Interviewer: How does a small protein grip a mostly helical surface where greasy side chains lie among charged ones? The target is a probable nicotinate-nucleotide adenylyltransferase from Thermodesulfobacteriaceae.

Its sequence: MDKSELKKFGILGGTFDPPHLAHLRIAEEVRENWELDKVFFIPAGIPPHKKEGSFSSFEDRLQMVKLAIEGNPYFEVLDIERVIIPSYTLKTLQRLKEIYPESEKYLIIGWDSFCEFETWWNYEEFLDYTNIIVVPRGIKDWDSALGYFHNKIRELWKDNDKALKKVFFGKTTLFDISSTLIRKLVSQKRSIRYLVPEKVYWYIKEKGLYR

The starting 64-residue minibinder: RRRNDRDDEADEAIYRYYLSRLNRLVSSPGYRREDGRRAYQRLLYAYLDMYDRWEERRRRRRRR

A model of the two together, with the target as the first chain:
Amino acid sequence: MDKSELKKFGILGGTFDPPHLAHLRIAEEVRENWELDKVFFIPAGIPPHKKEGSFSSFEDRLQMVKLAIEGNPYFEVLDIERVIIPSYTLKTLQRLKEIYPESEKYLIIGWDSFCEFETWWNYEEFLDYTNIIVVPRGIKDWDSALGYFHNKIRELWKDNDKALKKVFFGKTTLFDISSTLIRKLVSQKRSIRYLVPEKVYWYIKEKGLYR
Amino acid sequence: RRRNDRDDEADEAIYRYYLSRLNRLVSSPGYRREDGRRAYQRLLYAYLDMYDRWEERRRRRRRR
């Protein structure tokens, strides 16, 4: 694939333990609404402060994302965080700039991540590498969300005019599905069908994940 | 004072009106298109101007 063919792409990071339909719905709506050529799913490496064996291996999570996005020509999974701790999203963005120097990039994050964005390593530099789309997953007070959103943008970045043009509120369909719920259901021997794509369901079952 | 209270209420009503408009725009089908997002952006600057005026007046009242 010619790298120069990608003009605009989205970046959806996460542990994906497992990936589920809420991840896919968010990615598809953002892709459509921002007319992205591709959305890259980027599984996190080893999360910090996790007990050894407290999460599925990188290879299992990577394979589940491959299965989850199968058949969608706009979705692709990248393994570039295999050895990178998720707290270094900026390093992933720097790597993507090396690979796709001319592409417009759109980092897709949830509301909770946005509210704590000042805790991200070198958060001030993010807008040099990407636009940001904040999806409403995690909003509790809808009446005050947009006011808070725009004020937070001005607090996070000194160049307010630039930031207000590069950080977007991306209203999307929300499914009340989380990886934590799915892992809990499996441990209770309950069905997770229709919370994950069918091939992910069989992968979890065949590998004995989350038991 | 009553006059200051009316100015505060008027400023709050104005920025809340703009915020209400922003909420409707972000939920509308037009927001999916670039021209709708540009319309949102223009209204956003009006909202921020009015919110900043309200917030500054509120700070002055607290210092008194």

Designer: It has to cover nonpolar groups while giving polar ones partners. Here the binder's first helix lies against target L146, its second against target H150 and R154, and the loop between them reaches target N33 and F169. Every structure and outcome we discuss is computed, not measured.

Interviewer: Each round alters the template, the best design so far. In what direction, if any, would L22→I move predicted binding?

Designer: Sharply downward. L22, in the first helix, only grazes target L146, yet with isoleucine no reliable complex emerges. So faint a contact doesn't explain that; branching near the backbone may disturb the helix.

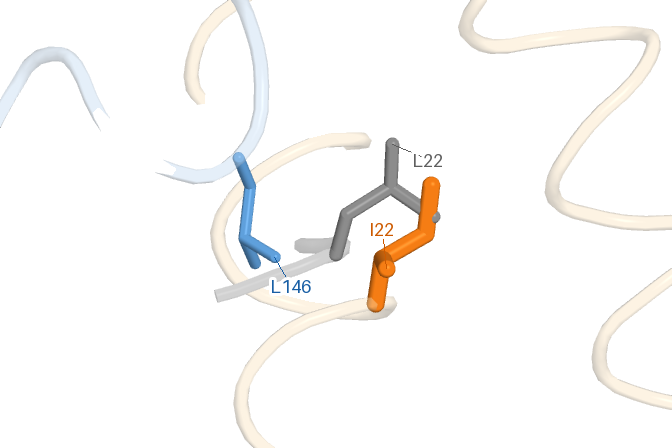
L22→I beside target L146, with the old side chain gray, the new one orange and the target blue. Only one of the repeated predictions is pictured each time, with dashes for its possible hydrogen bonds; the text counts only contacts that most of the models share.

Interviewer: Can L44→V, in the second helix, be regarded as beneficial?

Designer: Yes, it is predicted to help, and it becomes the template. Leucine touches target H150, while valine touches both H150 and L164. Binder L22 also reaches H150, and binder Y31 meets target F168, though binder V26 leaves target F169. The shorter side chain may let the surfaces settle closer.

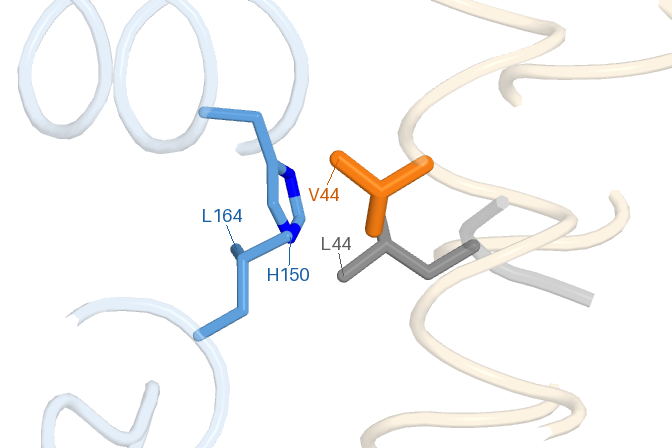
L44→V with target H150 and L164.

Interviewer: Relative to that template, would L22→K be expected to raise or lower binding?

Designer: Lower it greatly, most likely. L22 now rests against target H150, and lysine leaves the binder without a dependable placement. Burying a charge there is probably costly, although isoleucine's result suggests shape matters too.

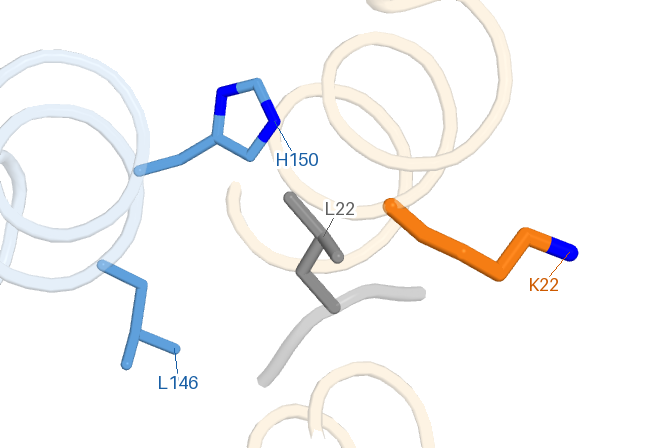
L22→K with target L146 and H150.

Interviewer: Which way would Y40→G move binding?

Designer: Far downward, by prediction. Y40, in the second helix, hydrogen-bonds to target H150 and lies against it and L164. With glycine, no convincing arrangement appears. It offers neither ring nor hydroxyl and tends to loosen helices, and any of these could matter.

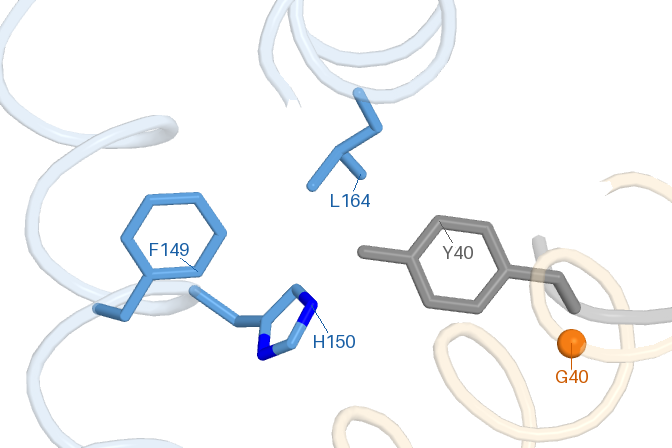
Y40→G with target F149, H150 and L164.

Interviewer: Does Y47→F benefit engagement of the target?

Designer: Yes, in the model, so it joins the template. This second-helix ring covers target G147, and without its hydroxyl it also reaches L146, suggesting a spot that prefers a nonpolar group. Binder R16 gains a salt bridge to target D143, and binder Y51 and W54 meet target G147 and S144, respectively. Binder Y45 gives up a hydrogen bond to target D161's backbone.

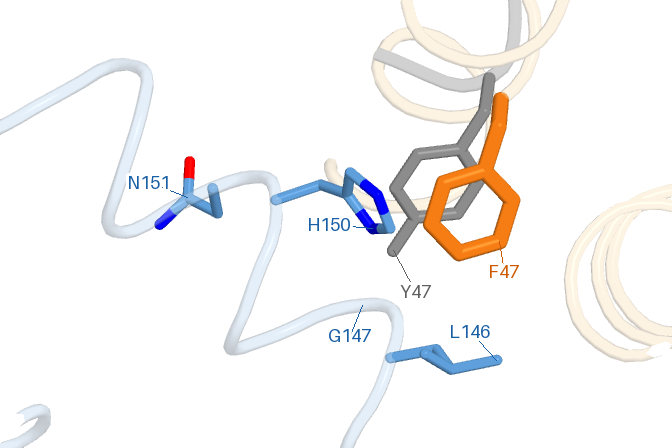
Y47→F with target L146, G147, H150 and N151.

Interviewer: Would F47→E raise or lower binding?

Designer: Lower it steeply, the prediction says. The ring over target L146 and G147 is gone, and no trustworthy complex forms. Glycine leaves room for a flat ring, whereas a carboxylate there would presumably shed water without finding a partner.

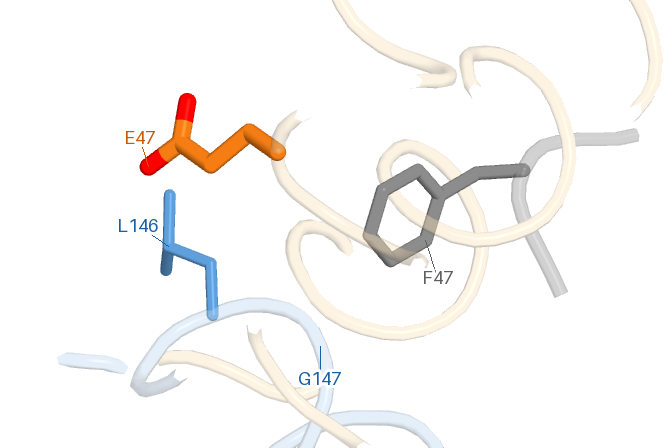
F47→E, with the variant overlaid on the earlier pose, near target L146 and G147.

Interviewer: Where does R16→K take predicted binding?

Designer: Downward. R16, in the first helix, forms a salt bridge with target D143, but lysine keeps no lasting contact. Binder F47, W54 and R58 also lose hold of target L146, S144 and D141, respectively. The charge is unchanged, so arginine's reach and broad hydrogen-bonding tip probably matter.

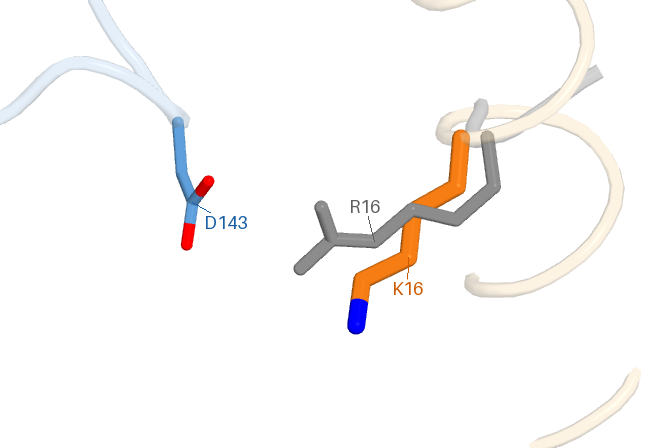
R16→K with target D143.

Interviewer: Can V26→W be considered helpful?

Designer: No, it is predicted to be very detrimental. V26, in the first helix, touches target L146, and tryptophan adds F149 and F169. But binder S27 loses its hydrogen bond to target K171, and binder Y40 leaves target L164. The bulky ring may gain its contacts by displacing its neighbors.

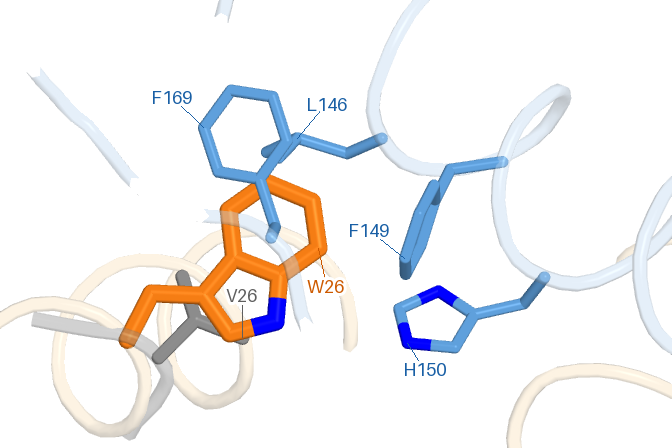
V26→W with target L146, F149, H150 and F169.

Interviewer: Should we expect R32→T to raise or lower binding?

Designer: Lower it a great deal, most likely. From the loop, R32 hydrogen-bonds to target N33's backbone and lies along N33 and W34. With threonine, the binder's position becomes uncertain. It is probably too short to anchor the loop.

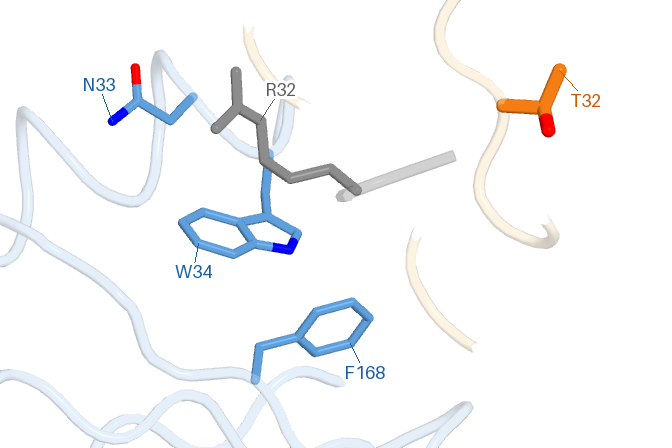
R32→T, with the variant overlaid on the earlier pose, near target N33, W34 and F168.

Interviewer: In what direction would V44→L move binding?

Designer: Strongly downward, as modelled. Restoring leucine keeps target H150 but loses L164. Binder L22 leaves target H150, binder V26 leaves target L146, and binder R32 loses its hydrogen bond to target N33. That fits the idea that leucine props the surfaces apart.

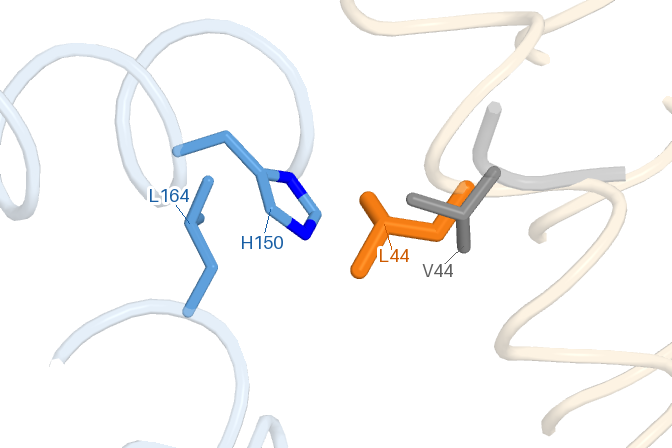
V44→L, with the old binder overlaid on the new pose, near target H150 and L164.

Interviewer: Is D52→F beneficial?

Designer: No, the computed effect is severely detrimental. D52, in the second helix, forms a salt bridge with target R154, whereas phenylalanine merely leans on it. The binder shifts, gaining contacts with target N33, W34 and F169 but losing others, including binder R16's bridge to target D143. The D52 charge pair may help fix the orientation.

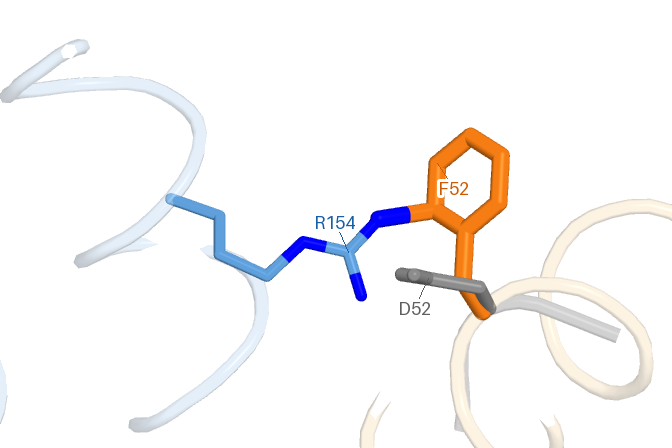
D52→F, with the old binder overlaid on the new pose, near target R154.

Interviewer: Would V44→S be expected to raise or lower binding?

Designer: Lower it markedly, in all likelihood. Valine fits against target H150 and L164, while serine yields no credible complex. Taken with leucine, this suggests the position needs something both compact and nonpolar.

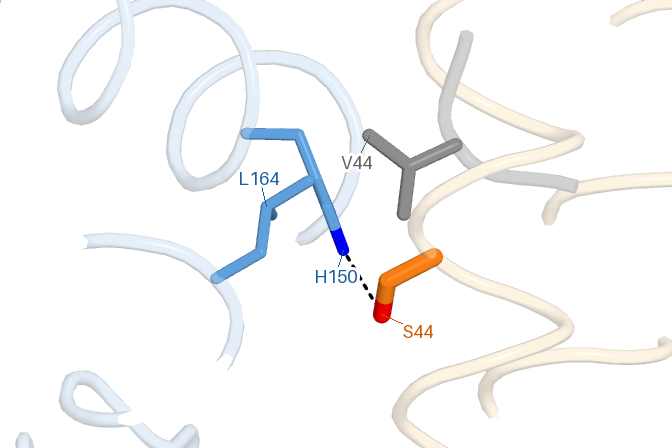
V44→S with target H150 and L164.

Interviewer: Which way does R37→Q move predicted binding?

Designer: Upward, and it enters the template. Both residues hydrogen-bond from the second helix to target L164's backbone, but arginine touches target F168 and glutamine touches K165. Keeping that bond while removing a positive charge near a lysine plausibly accounts for the gain.

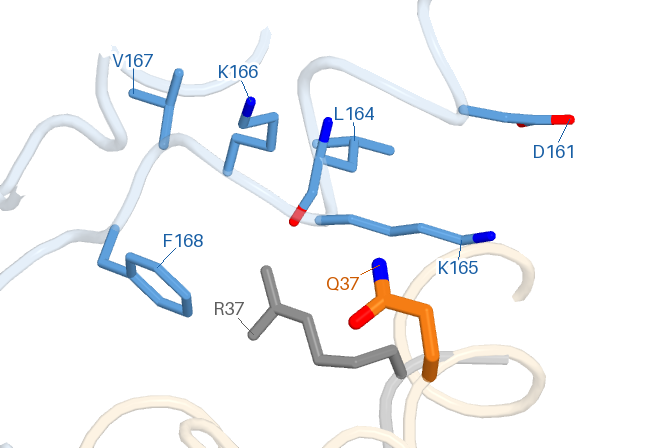
R37→Q with target D161, L164, K165, K166, V167 and F168.

Interviewer: Can N23→R be regarded as beneficial?

Designer: No, it is predicted to be detrimental. N23, in the first helix, touches target L146 and hydrogen-bonds to target K171. Arginine keeps only L146, and binder S27 loses its bond to K171 too. Asparagine can accept a hydrogen bond from lysine, while arginine would probably repel it.

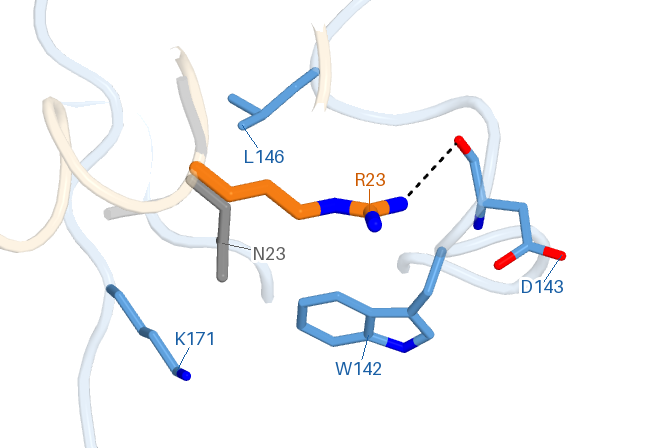
N23→R with target W142, D143, L146 and K171.

Interviewer: Would Y31→E raise or lower binding?

Designer: Lower it, according to the model. Y31, in the loop, rests on target F168 and hydrogen-bonds to target F169's backbone; glutamate makes no persistent contact. Binder S27 and R32 also lose their bonds to target K171 and N33, and gains elsewhere don't compensate. The ring seems to hold the loop against the target's strand.

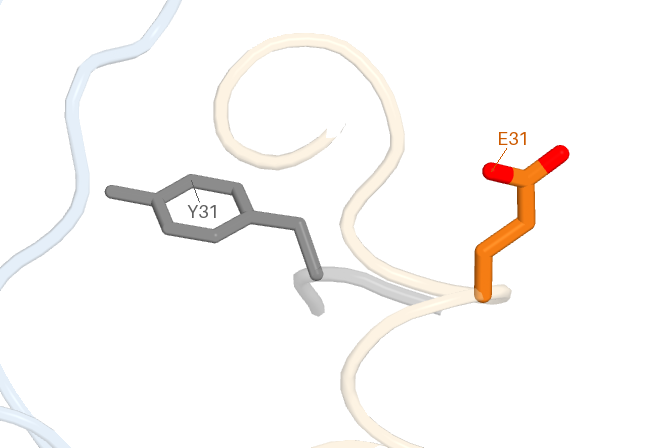
Y31→E, with the old binder overlaid on the new pose and no target residue near enough to draw.

Interviewer: In what direction would Q41→R move binding?

Designer: Far downward, by prediction. Q41, in the second helix, hydrogen-bonds to target D161's backbone and touches D161 and L164. Arginine forms a salt bridge with D161 but brings its charge close to target K165. Binder Y15 and R16 both lose target D143, and binder L22 loses target L146. Repulsion and extra bulk may outweigh the new bridge.

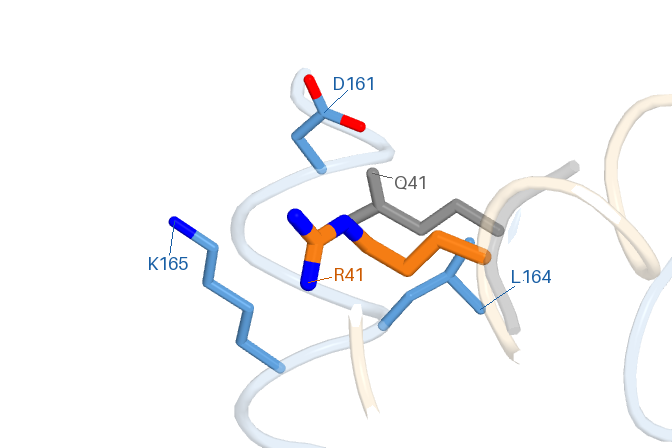
Q41→R with target D161, L164 and K165.

Interviewer: Which design comes out best overall?

Designer: The one carrying L44→V + Y47→F + R37→Q. It is predicted to bind far better than the start, with a confidently modelled interface.

Its sequence: RRRNDRDDEADEAIYRYYLSRLNRLVSSPGYRREDGQRAYQRLVYAFLDMYDRWEERRRRRRRR

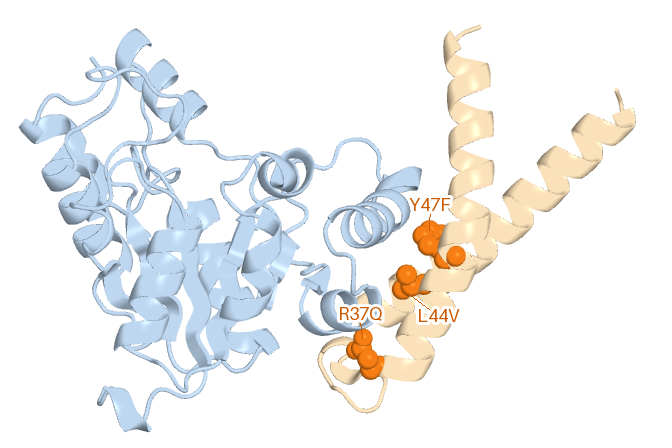
The final complex, target pale blue and binder pale orange, with side chains that differ from the start as orange spheres.

Interviewer: What does this target want from a binder?

Designer: The predictions favor a closely fitted nonpolar center over target L146, G147, H150 and L164: binder L22, compact V26 and V44, and the rings of Y40 and F47. Around it, they favor salt bridges from binder R16 and D52 to target D143 and R154, and neutral hydrogen-bonding side chains at binder 23, 37 and 41. In the binder's loop, they favor aromatic Y31 against target F168 and F169, and long R32 against target N33 and W34.

They disfavor charge in the center, extra bulk at binder 26 or 44, shortened loop anchors, and arginine near target K165 or K171. Even a similar side chain can fit poorly, and a new contact can cost the ones already holding the binder in place.